The target was a DUF503 domain-containing protein from Calditrichota.

Target sequence: MIVGILELELYLSGSDSLKYKRMILRSLRDRLRKKLNVSVAETALQEKWQRARLGIAVVSNRRAHADEVLQKAFALVDSVNEAEIIDHGFEYK

Starting nanobody, numbered sequentially along the chain: QVQLQESGGGLVQAGGSLRLSCAASGSDFEVDIMGWYRQAPGKQRELVAAIDDRGDTDYANSVKGRFTISRDNAANTVYLQMNSLKPEDTAVYYCNVRAFLRTDTFKTYWGQGTQVTVSS

All structures and binding effects described here were predicted by computer, not measured in a laboratory.

When D53E and F106D were introduced into the binder, predicted binding weakened sharply. Asp53 had formed a salt bridge with the target's Arg26, while Phe106 had rested against its Leu28, Arg31, Leu76, Ser79 and Val80. The variant could not be placed reliably, plausibly because a charged aspartate suited that largely hydrophobic patch poorly. The starting design remained the reference.

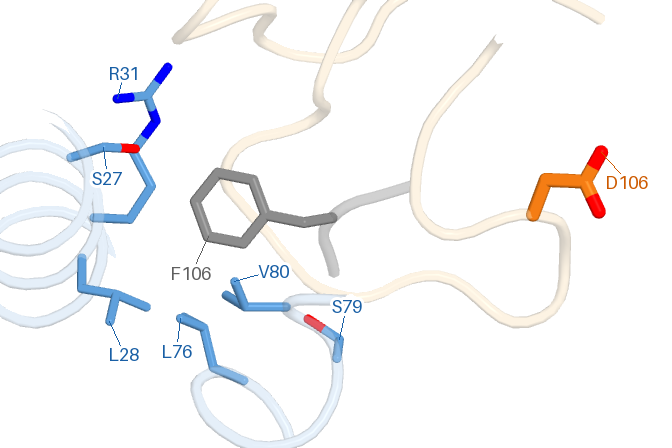
F106D, with the variant overlaid on the earlier pose, near target Leu28, Leu76 and Val80 (old side chain gray, new one orange, target residues blue). The close-ups each come from a single predicted structure, whose polar contacts are dashed; the text goes by what most predictions agree on, which may be fewer bonds.

Due to R54N and F106M, the modelled interaction was severely undermined, and no dependable pose emerged. Asparagine lacked the charge with which Arg54 had paired with the target's Asp30. Methionine kept position 106 hydrophobic but lacked the broad, rigid ring. Either loss could have been responsible.

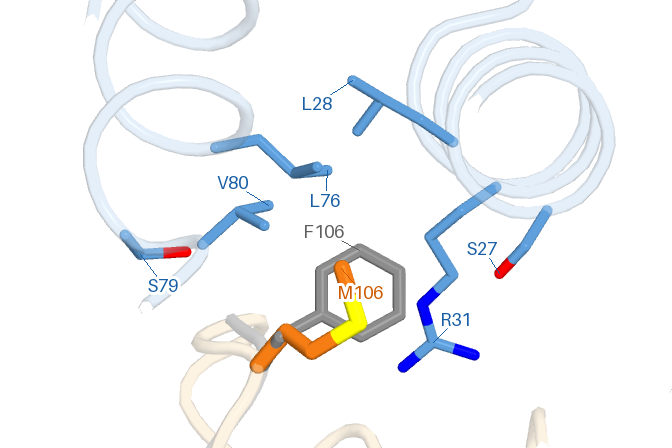
F106M beside target Leu28, Arg31, Leu76 and Val80.

With E30D, D32L and F100N in place, predicted binding fell steeply. In the reference, Glu30 paired with the target's Arg31, Asp32 hydrogen-bonded to its Ser27, and Phe100 lay against its Arg31, Lys35 and Leu76. Shortening one acid, removing another and replacing a ring with a small amide may each have contributed, but the new pose was too uncertain to tell.

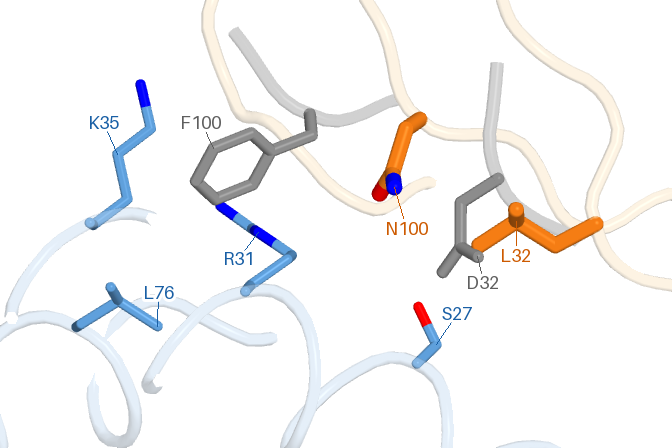
F100N and D32L near target Ser27, Arg31, Lys35 and Leu76.

Incorporating D56M and D104L boosted predicted affinity. In CDR2, Asp56 had only grazed the target's Met23, whereas Met56 settled against it. In CDR3, Leu104 gave up a salt bridge to the target's Lys35 but still leaned on that residue, and the binder's Glu30 took over the pairing. Added hydrophobic contact apparently outweighed the loss of another bridge, from the binder's Asp53 to the target's Arg26. This variant became the reference.

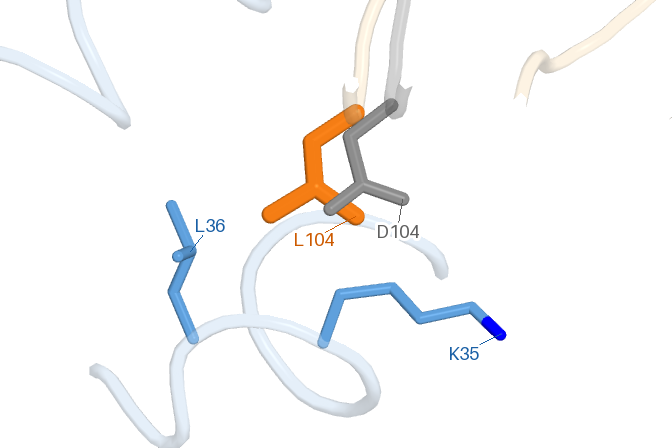
D104L next to target Lys35 and Leu36.

Benchmarked against that reference, the F100T and F106Q variant ranked far lower for predicted binding and had no trustworthy pose. Both rings had touched the target's Arg31 and Leu76, and polar replacements probably could not cover the same nonpolar surface.

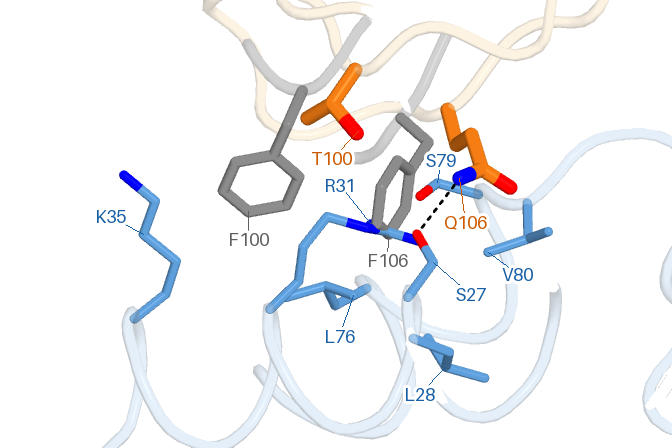
F106Q and F100T near target Leu28, Arg31, Lys35 and Leu76.

R54G and L104V made the binder a much worse predicted partner for the target. Gly54 hardly reached the target's Arg26, which arginine had lain along, and lost the salt bridge to its Asp30. Val104 still touched the target's Lys35, so position 54 seemed the likelier cause, although the mutations were not separated.

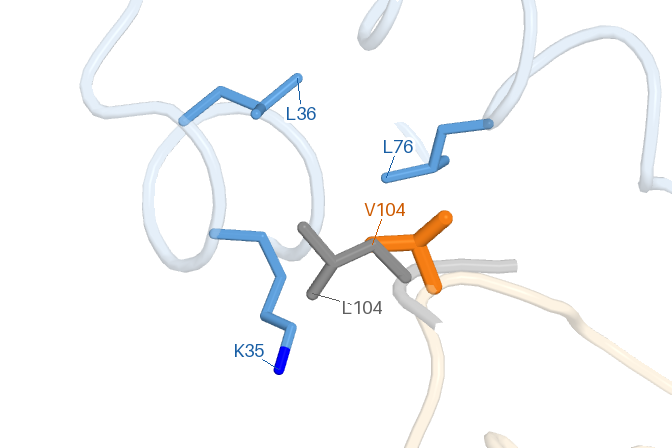
L104V among target Lys35, Leu36 and Leu76.

When L104F and T105V were introduced, modelled binding weakened. Phe104 still met the target's Lys35 and Val105 its Ser79, just as their predecessors had. The contacts did not explain the decline, and the reference was kept.

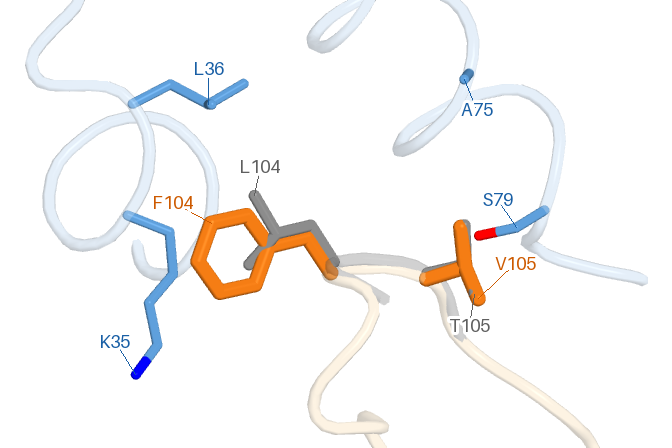
L104F and T105V near target Lys35, Leu36, Ala75 and Ser79.

Due to D32F and L104P, the predicted interaction was badly undermined, leaving the binder's placement unclear. In the reference, Asp32 engaged both Ser27 and Arg31 of the target through polar bonds that phenylalanine could not reproduce. Proline, which restricts the backbone, may also have distorted CDR3 beside the target's Lys35.

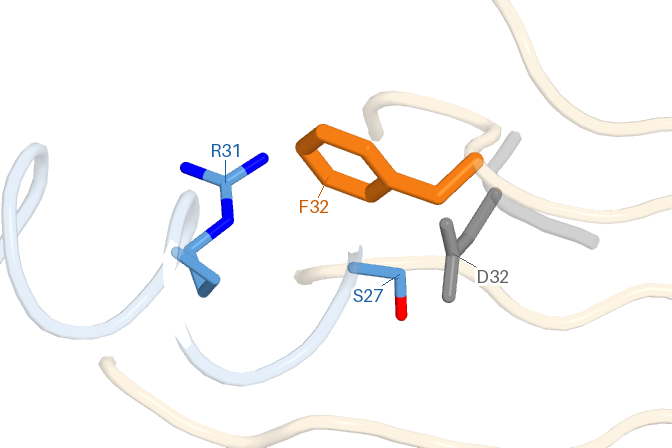
D32F facing target Ser27 and Arg31.

With D52E and F100N in place, computed binding dropped a long way, and no convincing complex formed. Glutamate retained the charge that Asp52 had offered the target's Arg26, but on a longer arm. Asn100 again removed the ring from the target's Arg31, Lys35 and Leu76, so the extra length at position 52 could not be judged alone.

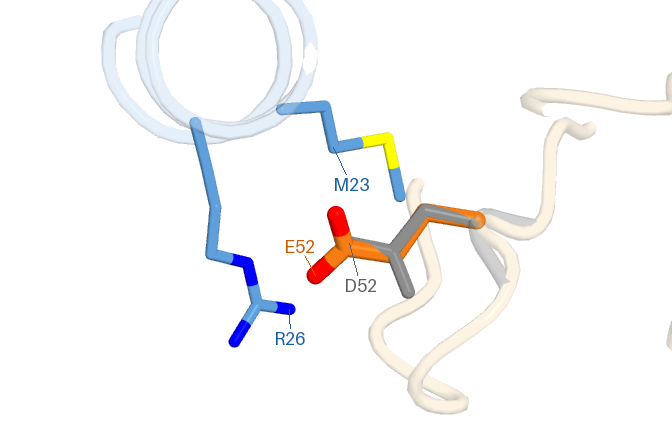
D52E, with the variant overlaid on the earlier pose, near target Met23 and Arg26.

Incorporating D32E, I33L and A50G greatly reduced predicted affinity. Besides the polar bonds of Asp32, the reference had Ile33 against the target's Met23 and Ile24, and Ala50 against its Tyr20. Each mutation was chemically modest, yet together they left the pose unresolved, suggesting that length and branching mattered along this helix.

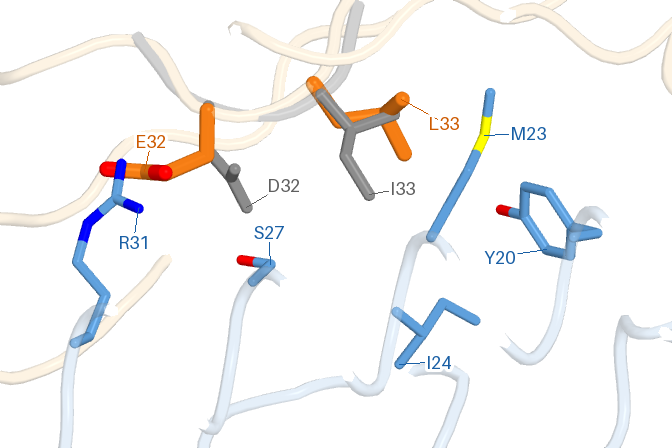
I33L and D32E, with the variant overlaid on the earlier pose, near target Met23, Ile24, Ser27 and Arg31.

Compared with the reference, the E30Y and D52Q variant ranked far lower for predicted binding. Glu30 had paired with the target's Arg31 and Lys35, and Asp52 with its Arg26. No reliable pose was found, perhaps because two negative charges had been withdrawn from a strongly basic surface.

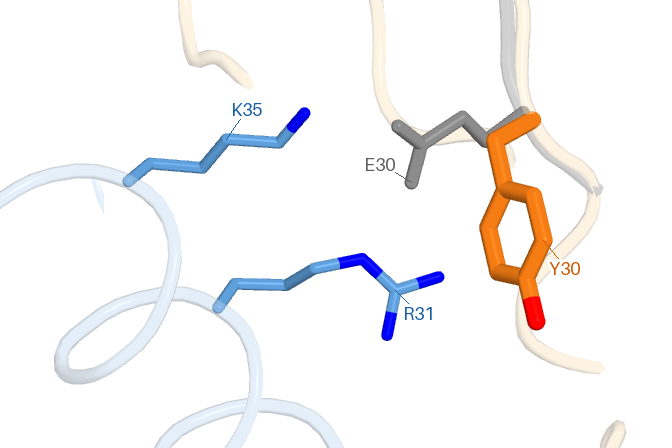
E30Y, with the variant overlaid on the earlier pose, near target Arg31 and Lys35.

R54Y and R98S made the binder engage the target far worse in the prediction, with its position in doubt. Arg54 had formed a salt bridge with the target's Asp30, and Arg98 another with its Glu82. Neither replacement carried a charge, though the effect of each loss could not be distinguished.

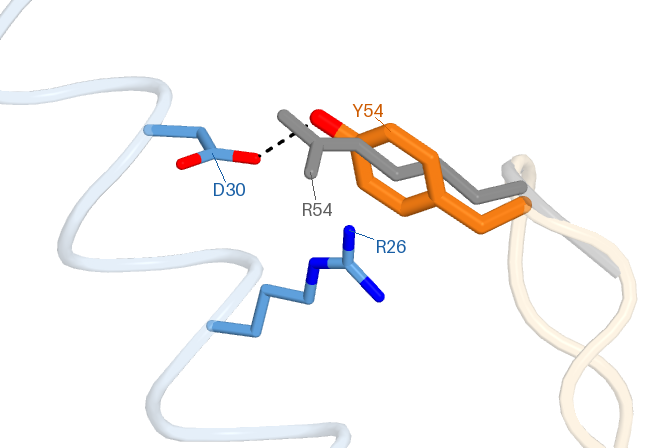
R54Y beside target Arg26 and Asp30.

When T57E and R98L were introduced, predicted binding improved. Glu57 kept the hydrogen bond to the target's Lys19, a backbone contact that did not require threonine. Leu98 only brushed the target's Ile24 and Glu82, showing that the arginine's salt bridge was dispensable here. Elsewhere, the binder's Glu30 and Asp32 gained packing against the target's Arg31 and Ser27, respectively, and Asp53 regained its bridge to Arg26, while Glu30 lost its bridge to Lys35. These indirect shifts may have accounted for the gain. The variant became the reference.

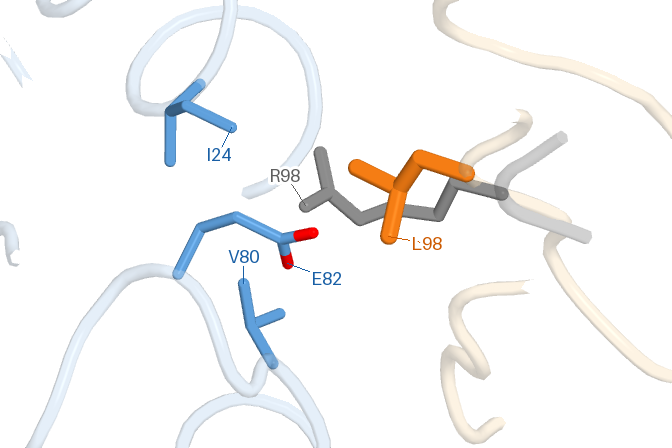
R98L near target Ile24, Val80 and Glu82.

Due to A50I, D58N and L98I, the modelled interaction was reinforced. The larger Ile50 reached the target's Met23 as well as its Tyr20. Asn58 kept the hydrogen bond to the target's Ser17 and, despite losing contact with its Lys19, no longer set a negative charge beside its Asp16. Ile98 made fuller contact with the target's Glu82. Closer packing and less repulsion probably compensated for framework residues Tyr37 and Leu47 losing touch with the target's Tyr20. All three mutations were carried into the new reference.

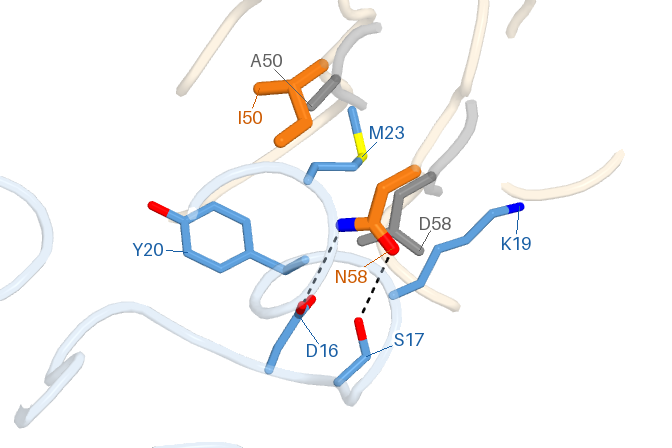
D58N and A50I near target Asp16, Ser17, Tyr20 and Met23.

With D32R and T108E in place, predicted binding fell drastically, and the pose became unreliable. Asp32 had paired with the target's Arg31, and Thr108 had hydrogen-bonded to its Glu82. Each mutation would put like charges together, a plausible source of repulsion at both sites.

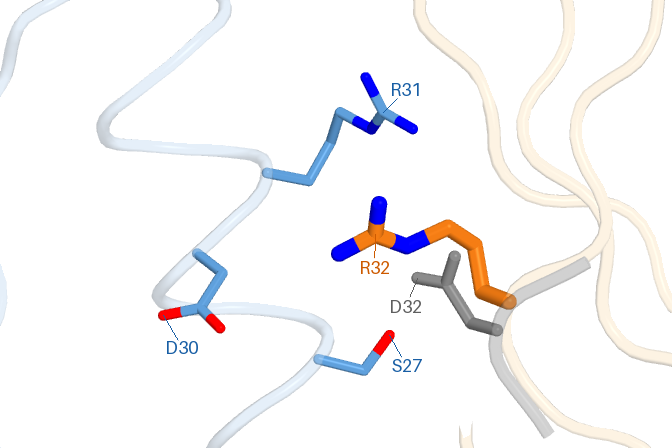
D32R near target Ser27, Asp30 and Arg31.

Incorporating D52S and F100I cut predicted affinity heavily and gave no well-defined complex. Asp52 had touched the target's Met23 and paired with its Arg26, a salt bridge that serine could not make. Isoleucine was hydrophobic, but perhaps too compact to span the target's Arg31, Lys35 and Leu76 as Phe100 had.

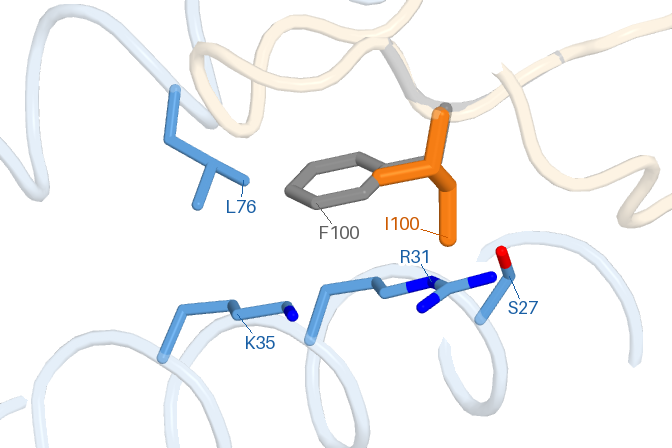
F100I, with the variant overlaid on the earlier pose, near target Arg31, Lys35 and Leu76.

Set against the reference, the R54E and F100M variant ranked far lower for computed binding. Glu54 gained a salt bridge to the target's Arg26 but now faced its Asp30 with the same charge, while Met100 touched the same residues as phenylalanine had. The binder's Glu30 recovered its bridge to the target's Lys35, but Asp32 and Ile33 lost packing against the target's Ser27 and Met23. The reversed charge or the missing ring may have loosened the fit.

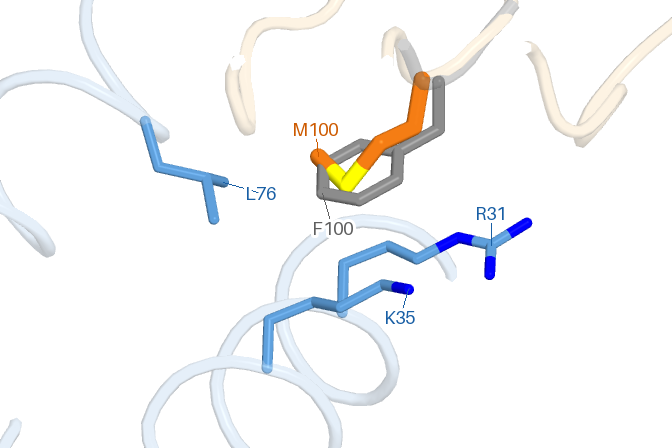
F100M against target Arg31, Lys35 and Leu76.

The best design overall therefore carried A50I, D56M, T57E, D58N, R98I and D104L. It ranked far above the start for predicted binding, and its interface was modelled with confidence.

Final sequence: QVQLQESGGGLVQAGGSLRLSCAASGSDFEVDIMGWYRQAPGKQRELVAIIDDRGMENYANSVKGRFTISRDNAANTVYLQMNSLKPEDTAVYYCNVIAFLRTLTFKTYWGQGTQVTVSS

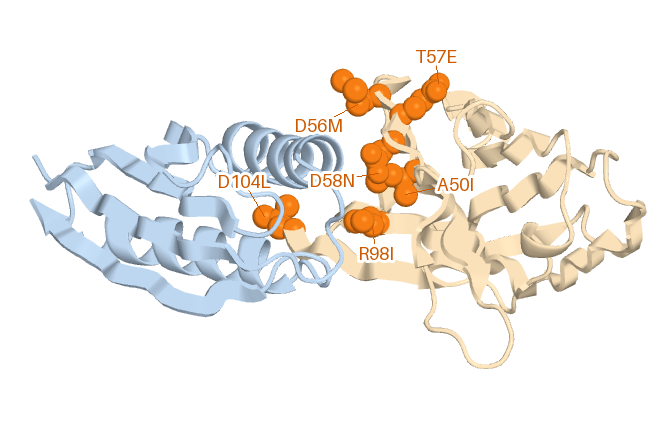
The whole final complex, with the target pale blue, the binder pale orange and side chains that differ from the start shown as orange spheres.

Against this target, the predictions favored keeping phenylalanines at binder positions 100 and 106, over the target surface formed by Leu28, Arg31, Lys35, Leu76 and Val80. They also favored Glu30 and Asp32 facing the target's Arg31, Asp52 facing its Arg26, and Arg54 reaching its Asp30. Every variant that altered one of these fared far worse, although each also carried other mutations.

The predicted gains came around that core. They involved hydrophobic side chains at binder positions 50 and 56, joining Ile33 on the target's Met23, leucine at 104 against its Lys35, and an aliphatic residue at 98. A neutral hydrogen-bonding residue suited position 58 near the target's Asp16, and position 57 accepted glutamate while keeping its backbone bond. The predictions argued against replacing either ring, against resizing or neutralizing the acids at 30, 32 and 52, and against introducing like charges opposite the target's Asp30, Arg31 or Glu82.